Client: The target is acyl carrier protein from Actinomycetes.

Target sequence: MRTTSKSAMDGVIDFLRQRSPAVDGTDWSQDLIDMRILDSLAFVEFMFLLEELSGAQIDPQMIDVENFRTLERIDRAFFGGKGT

Starting nanobody, numbered sequentially: QVQLQESGGGLVQAGGSLRLSCAASGTINGLNIMGWYRQAPGKERELVASIVVVGIADYADSVKGRFTISRDNAKNTVYLQMNSLKPEDTAVYYCAVRLFSRRRPGERYDYWGQGTQVTVSS

The predicted pose of the binder on its target:
């Protein structure tokens, strides 16, 4: 039962907005890499969050950095487009 | 358990270039950050540049536009290309690796090289 109704992508958006209020959770085409939201350490924390939300281990050597450019790409790469 | 071997330091005239390399051996799996720090005499060690395993890099303001960090994940090797060197870049440069634990989130294991001297003469 989902009493709080949070999706996996709501968790992603919350994480990113904590670091930059300019992240618009309704605009899944925003270029997140160009916004420079994540430094190296924050990116590591973000990867652990993605593992938690997706339920899968992520091999960082198999990940293209372009998978993180937009919310749409994150959803597709880690949640199969079902994060909404 | 991780051993780091720096190379590429030396003496160079102002305006010159050097390329530092650091090879990591031992167990280096999963998420990690490799980076370069430097320490001049009488000063605290400071971050120069770091790069996460997926390729996102950070730079100190003092080196932006002059230094470039890169990594070769197959060789567990990080590089620092240093261009337009200035006397204030003179320091011992240290390679560092930070490993992160999946079993105990929040735990971090830092490993340091012995350092390589970079001297920039005017």
């Amino acid at each position: 039962m989902r009493t709080t109704s949070k999706s996996a992508m709501d968790g992603v958006i919350d994480f990113l907005r904590q670091r930059s209020p300019a992240v618009d959770g309704t605009d899944w085409s925003q270029d997140l890499i160009d916004m420079r939201i994540l430094d190296s350490l924050a990116f590591v924390e973000f990867m652990f969050l993605l593992e938690e939300l997706s339920g899968a281990q992520i091999d960082p050597q198999m990940i293209d950095v372009e998978n993180f450019r937009t919310l749409e790409r994150i959803d597709r790469a880690f949640f199969g487009g079902k994060g909404t | 358990q991780v051993q780091l071997q720096e190379s590429g330091g030396g003496l160079v005239q102002a305006g010159g270039s050097l390329r530092l390399s650091c090879a990591a051996s031992g167990t280096i799996n999963g998420l990690n950050i490799m980076g370069w720090y430097r320490q001049a005499p009488g000063k605290e060690r400071e971050l120069v540049a770091s790069i996460v395993v997926v390729g996102i890099a950070d730079y100190a303001d003092s080196v932006k536009g002059r230094f470039t960090i890169s990594r070769d994940n197959a060789k567990n090797t990080v590089y620092l290309q240093m261009n337009s060197l200035k006397p204030e870049d003179t320091a011992v440069y240290y390679c560092a690796v930070r490993l992160f634990s999946r079993r105990r989130p929040g735990e971090r294991y830092d490993y340091w090289g012995q350092g390589t001297q970079v001297t920039v003469s005017s």

Consultant: The structures and binding effects I describe are plausible, but all are predicted rather than measured.

Client: I'm thinking about V52T for the binder. Worth it?

Consultant: Probably not; binding is predicted to fall. V52, in CDR2, rests against target S40 and F43, and the mutant has no reliable docking position. Threonine is about valine's size, so its polar hydroxyl is the likely problem.

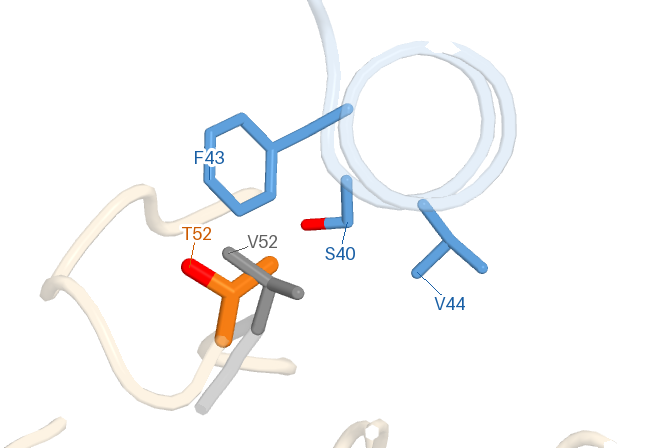
V52T beside target S40, F43 and V44, with the old side chain gray, the new one orange and target residues blue. Only one of the repeated predictions is pictured each time, with dashes for its possible hydrogen bonds; the description keeps to bonds found in a majority of the models.

Client: Would F100R compromise the binder's hold?

Consultant: Yes, severely, by prediction. F100 in CDR3 lies against target L41, V44 and F48. With arginine, no convincing complex emerges, presumably because a charge suits that oily patch poorly.

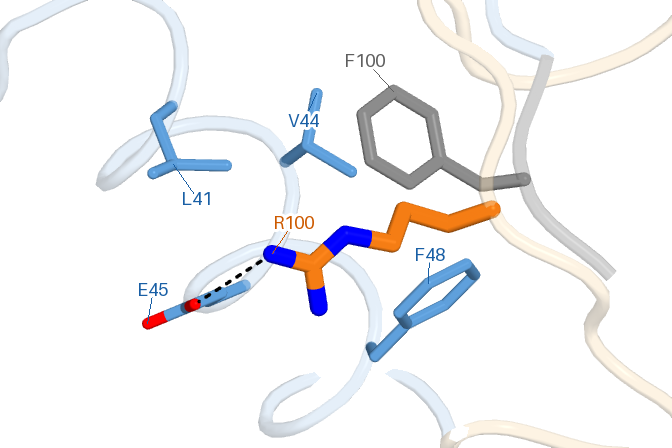
F100R with target L41, V44, E45 and F48.

Client: Explain briefly how L31M changes binding.

Consultant: It boosts predicted binding greatly, making this mutant the baseline. In CDR1, methionine keeps leucine's contacts with target M47, F48 and P60 but drops V44, while CDR2 contacts rearrange. Its flexible chain may fit more comfortably, though the contacts don't explain so large a gain.

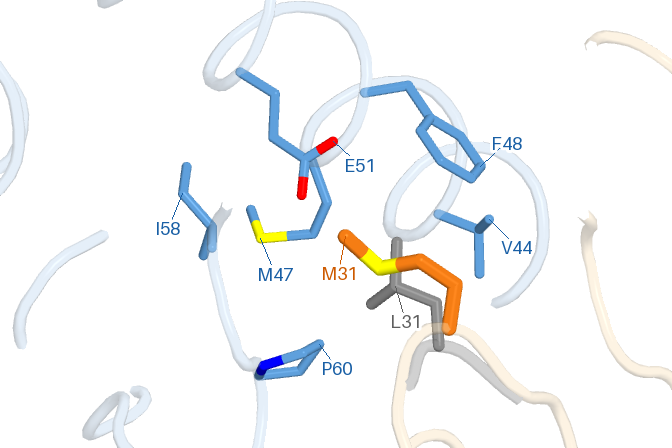
L31M among target V44, M47, F48 and P60.

Client: Is G30N with I56Y worth making?

Consultant: Probably, yes. A gain is predicted, and both join the baseline. N30 settles against target P60, which glycine only grazed. Where I56 met target D39 and F43, tyrosine reaches target I33, L38, F43 and V65 and hydrogen-bonds to the L38 backbone. That broader reach looks useful, but this mutant doesn't separate the mutations.

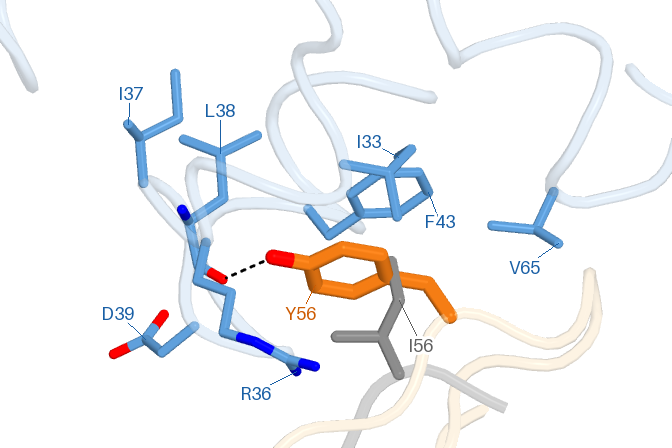
I56Y near target I33, L38, F43 and V65.

Client: Would V53I loosen the hold?

Consultant: Unlikely; the modelled hold stays about the same, so the baseline stands. Either CDR2 side chain touches target P60. Binder V54 picks up that proline as N30 lets it go.

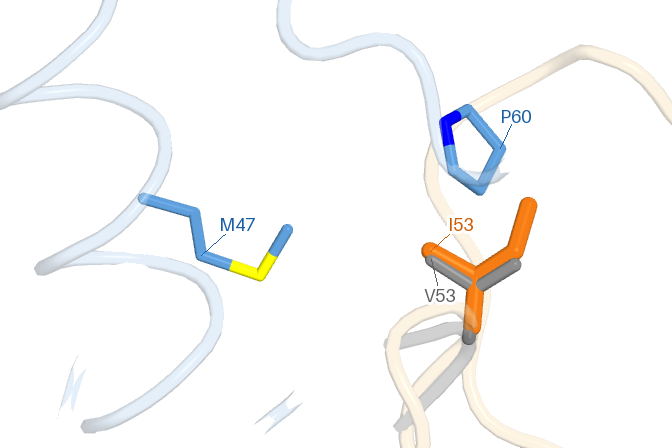
V53I beside target M47 and P60.

Client: How does V53I together with D110V change binding?

Consultant: It leaves predicted binding about as is, and neither is kept. I53 again meets target P60, while position 110 in CDR3 makes no lasting target contact with either side chain.

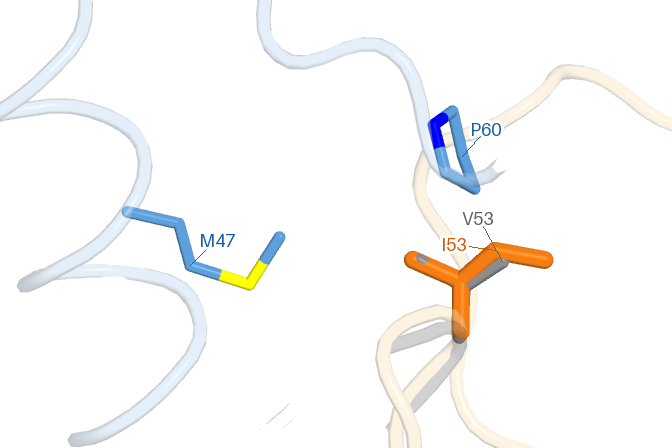
V53I from the paired mutations, with target M47 and P60.

Client: What about V52H, V53F and R108T? Worth it?

Consultant: Probably not; binding is predicted to fall sharply. In the baseline, V52 touches target S40, F43 and V44, V53 touches target P60, and R108 in CDR3 touches target L41. The mutant can't be placed with confidence. Crowding by the new rings is plausible, but no single mutation can be blamed.

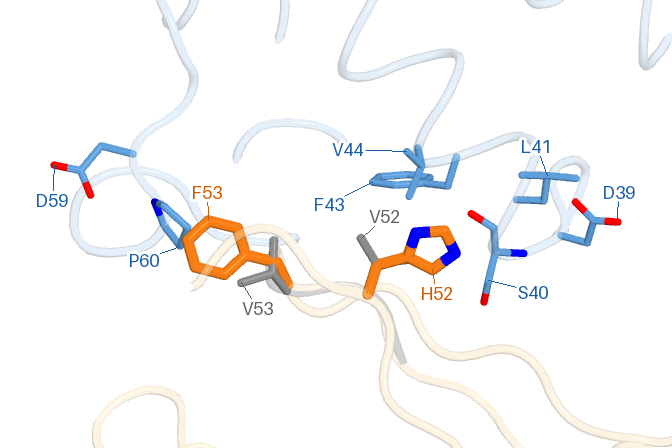
V52H and V53F laid onto the baseline's pose, near target S40, F43, V44 and P60.

Client: Would M31W with S50T compromise the hold?

Consultant: Yes, a large loss is expected. T50 in CDR2 keeps serine's hydrogen bond to target S40. W31 retains target M47 and F48, loses V44, and spreads to E51, I58 and P60, while binder F100 comes off target F48. The bulky ring may gain its contacts at a neighbour's expense.

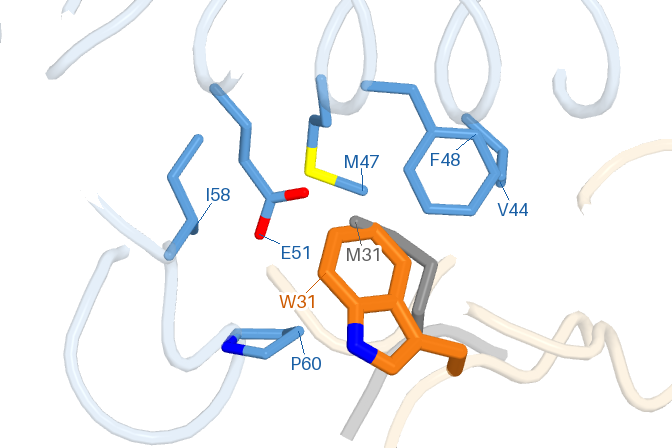
M31W among target V44, M47, F48, E51, I58 and P60.

Client: What do V53I, A57T and L99Q do together?

Consultant: They improve predicted binding, and all three enter the baseline. I53 still touches target P60, while positions 57 in CDR2 and 99 in CDR3 have no persistent target contact before or after. V53I alone is neutral, so the others or the combination presumably matter; the contacts don't show how.

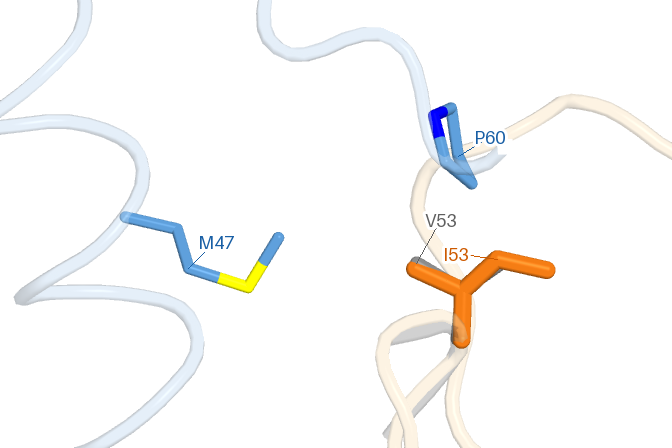
V53I from the triple mutant, with target M47 and P60.

Client: I'm considering M31Y with V54I. Worthwhile?

Consultant: Probably not; weaker binding is predicted. I54 in CDR2 keeps valine's contacts, including the backbone hydrogen bond with target V65, and adds packing there. Y31 keeps target F48 but trades V44 and M47 for contact and a hydrogen bond with E51. That may be a poor exchange for nonpolar packing, though I54 could contribute.

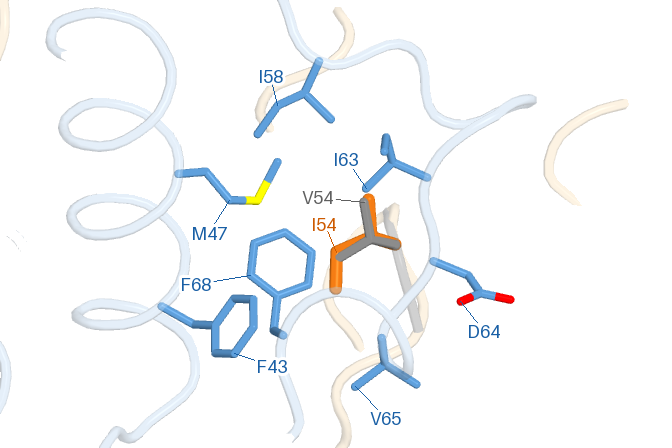
V54I amid target F43, M47, I63, D64, V65 and F68.

Client: Would Y56L plus D58Q weaken the grip?

Consultant: Yes, the predicted grip is far weaker. Q58 in CDR2 hydrogen-bonds to target S40, which aspartate only skimmed. L56 still touches target I33, F43 and V65, but loses both the packing and the hydrogen bond at L38. The new bonds apparently don't compensate.

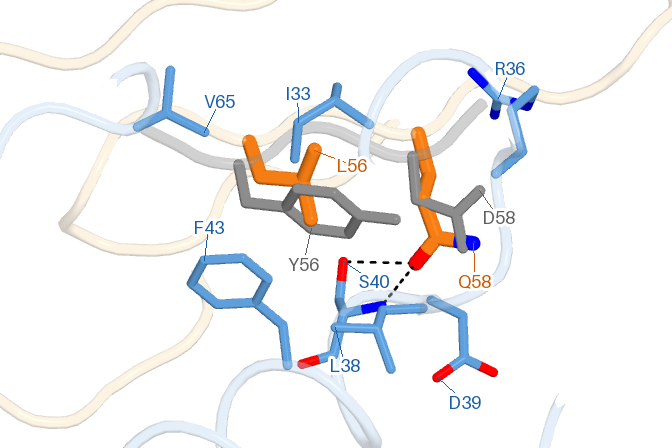
Y56L and D58Q near target L38, D39, S40 and F43.

Client: How does Y56I alone affect binding?

Consultant: It erodes predicted binding badly. Isoleucine keeps target F43 and V65 but gives up target I33 and L38, hydrogen bond included. Binder V54 also loses its backbone bond with target V65, suggesting that tyrosine helps seat the surrounding loop.

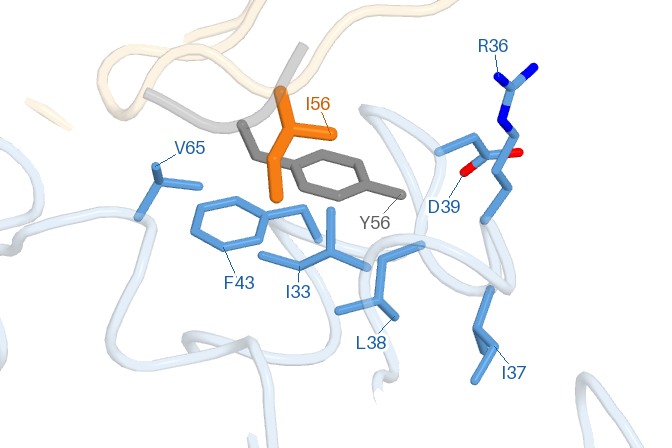
Y56I beside target I33, L38, F43 and V65.

Client: Is S50H worth a try?

Consultant: Not for binding; no real change is expected, so serine stays. Histidine preserves the hydrogen bond to target S40 and adds packing against it, without evident benefit.

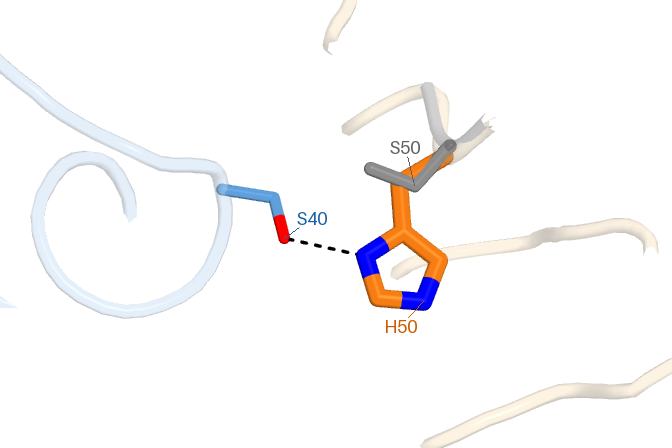
S50H next to target S40.

Client: Would V52D, G55H and P105F compromise the hold?

Consultant: Yes, the hold is predicted to be much weaker. In the baseline, V52 sits against target S40, F43 and V44, while G55 in CDR2 only grazes target V65 and P105 in CDR3 skims target F48. The mutant finds no dependable binding position. A charge beside those nonpolar residues makes D52 a likely culprit, but the other mutations could contribute.

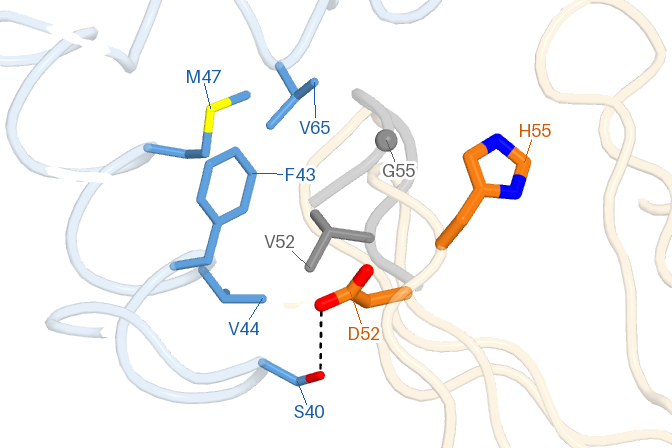
V52D and G55H near target S40, F43, V44, M47 and V65.

Client: How does S50A change binding?

Consultant: It leaves computed binding much the same, and the baseline is unchanged. Alanine loses the hydrogen bond to target S40, while binder D58 gains one to that residue's backbone. Serine's bond seems dispensable or replaceable.

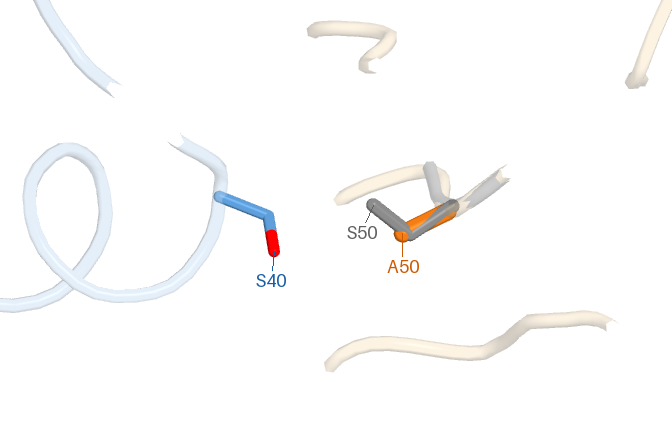
S50A next to target S40.

Client: Is Y56I with R98E worth making?

Consultant: Probably not; predicted binding falls steeply. Position 98 in CDR3 has no stable target contact either way. I56 touches only target D39 and F43, and the hydrogen bonds to the target's L38 and V65 backbones disappear. Since Y56I alone is so costly, it could account for this.

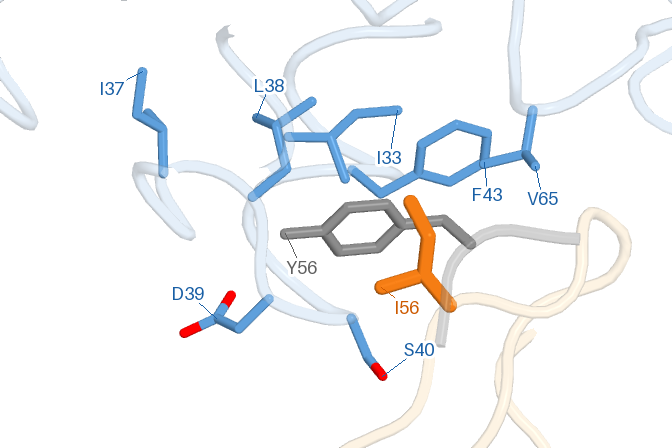
Y56I near target I33, L38, D39, F43 and V65.

Client: Would V52S with Y56F undermine the hold?

Consultant: Yes, a large drop is predicted. S52 keeps target S40 and F43 but loses V44. F56 still lies against target I33, L38 and F43, yet swaps V65 for D39 and lacks the hydroxyl for bonding to L38. Either mutation could be responsible.

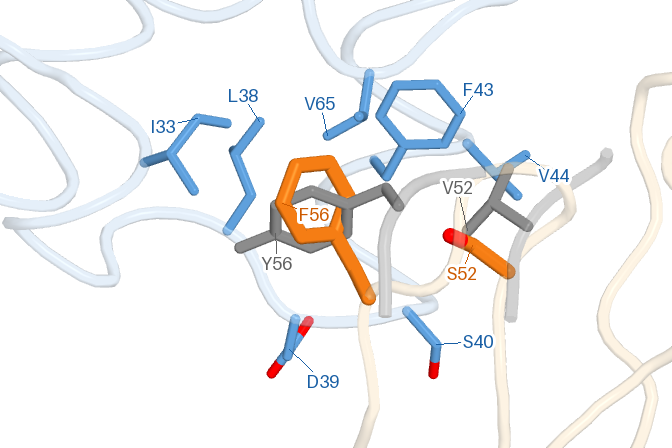
Y56F and V52S among target L38, S40, F43, V44 and V65.

Client: Tell me briefly what binder mutations I33P and Y56F do.

Consultant: They erode predicted binding heavily. Binder I33 in CDR1 touches target S40 and V44; proline keeps only V44 and may constrain the loop. F56 meets target L38, F43 and F68, losing target I33, V65 and the hydrogen bond. Their separate effects are unknown.

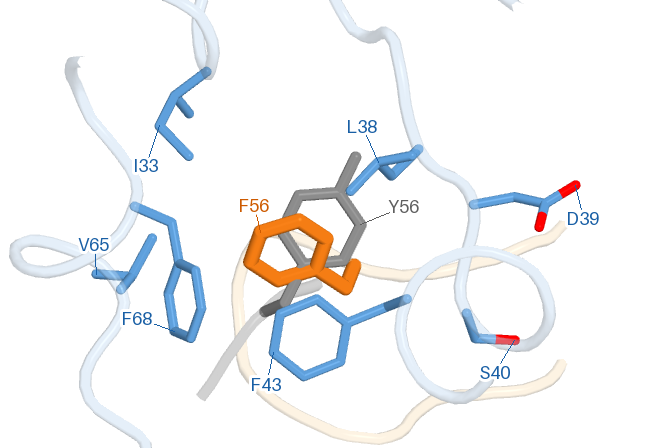
Y56F near target I33, L38, F43, V65 and F68.

Client: I'm thinking about M31L, I53L and V54P. Worth it?

Consultant: Probably not; predicted binding plunges, and the binder shifts position. L31 keeps target F48 but exchanges V44 and M47 for P60, and L53 moves from target P60 to F43. P54 forfeits valine's packing and merely brushes target V65. Proline has no backbone NH, which may explain the missing hydrogen bond there, though the mutations aren't isolated.

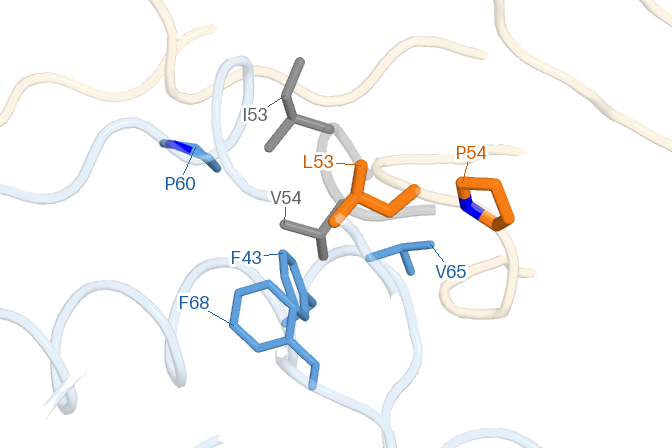
V54P and I53L, with the baseline laid onto the mutant's pose, near target F43, P60, V65 and F68.

Client: Which design is best overall?

Consultant: The one carrying G30N, L31M, V53I, I56Y, A57T and L99Q. It is predicted to bind far better than the start, with a confidently modelled interface.

Final sequence: QVQLQESGGGLVQAGGSLRLSCAASGTINNMNIMGWYRQAPGKERELVASIVIVGYTDYADSVKGRFTISRDNAKNTVYLQMNSLKPEDTAVYYCAVRQFSRRRPGERYDYWGQGTQVTVSS

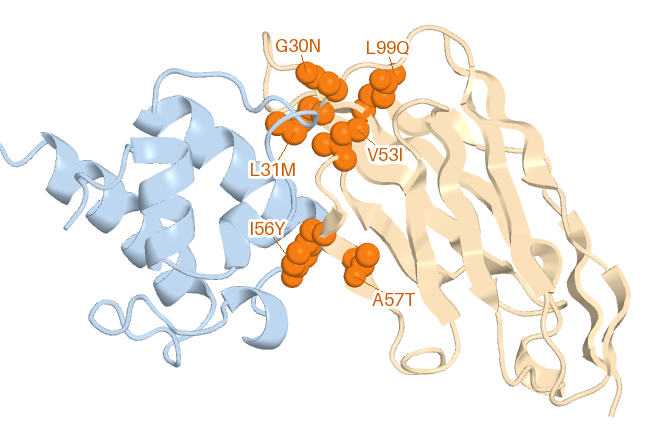
The final complex, with the target pale blue, the binder pale orange and side chains that differ from the start as orange spheres.

Client: What does this target want from a binder?

Consultant: The predictions favor nonpolar cover for its helical surface around F43, V44, M47 and F48. On the binder, that means flexible methionine at 31, isoleucine at 33, compact valine at 52 and phenylalanine at 100. Binder V54 nestles among target F43, M47, I63, D64 and F68 and bonds to the V65 backbone. Tyrosine at 56 supplies both a broad ring and a hydrogen bond to target L38, while binder R102 forms a salt bridge with target E51.

Binder position 50 tolerates alanine or histidine, and 53 takes valine or isoleucine. The predictions argue against polar residues at 52, arginine at 100 and replacing Y56. Aromatic rings at 31 and prolines at 33 or 54 also look unfavorable, though that evidence comes only from combined mutations.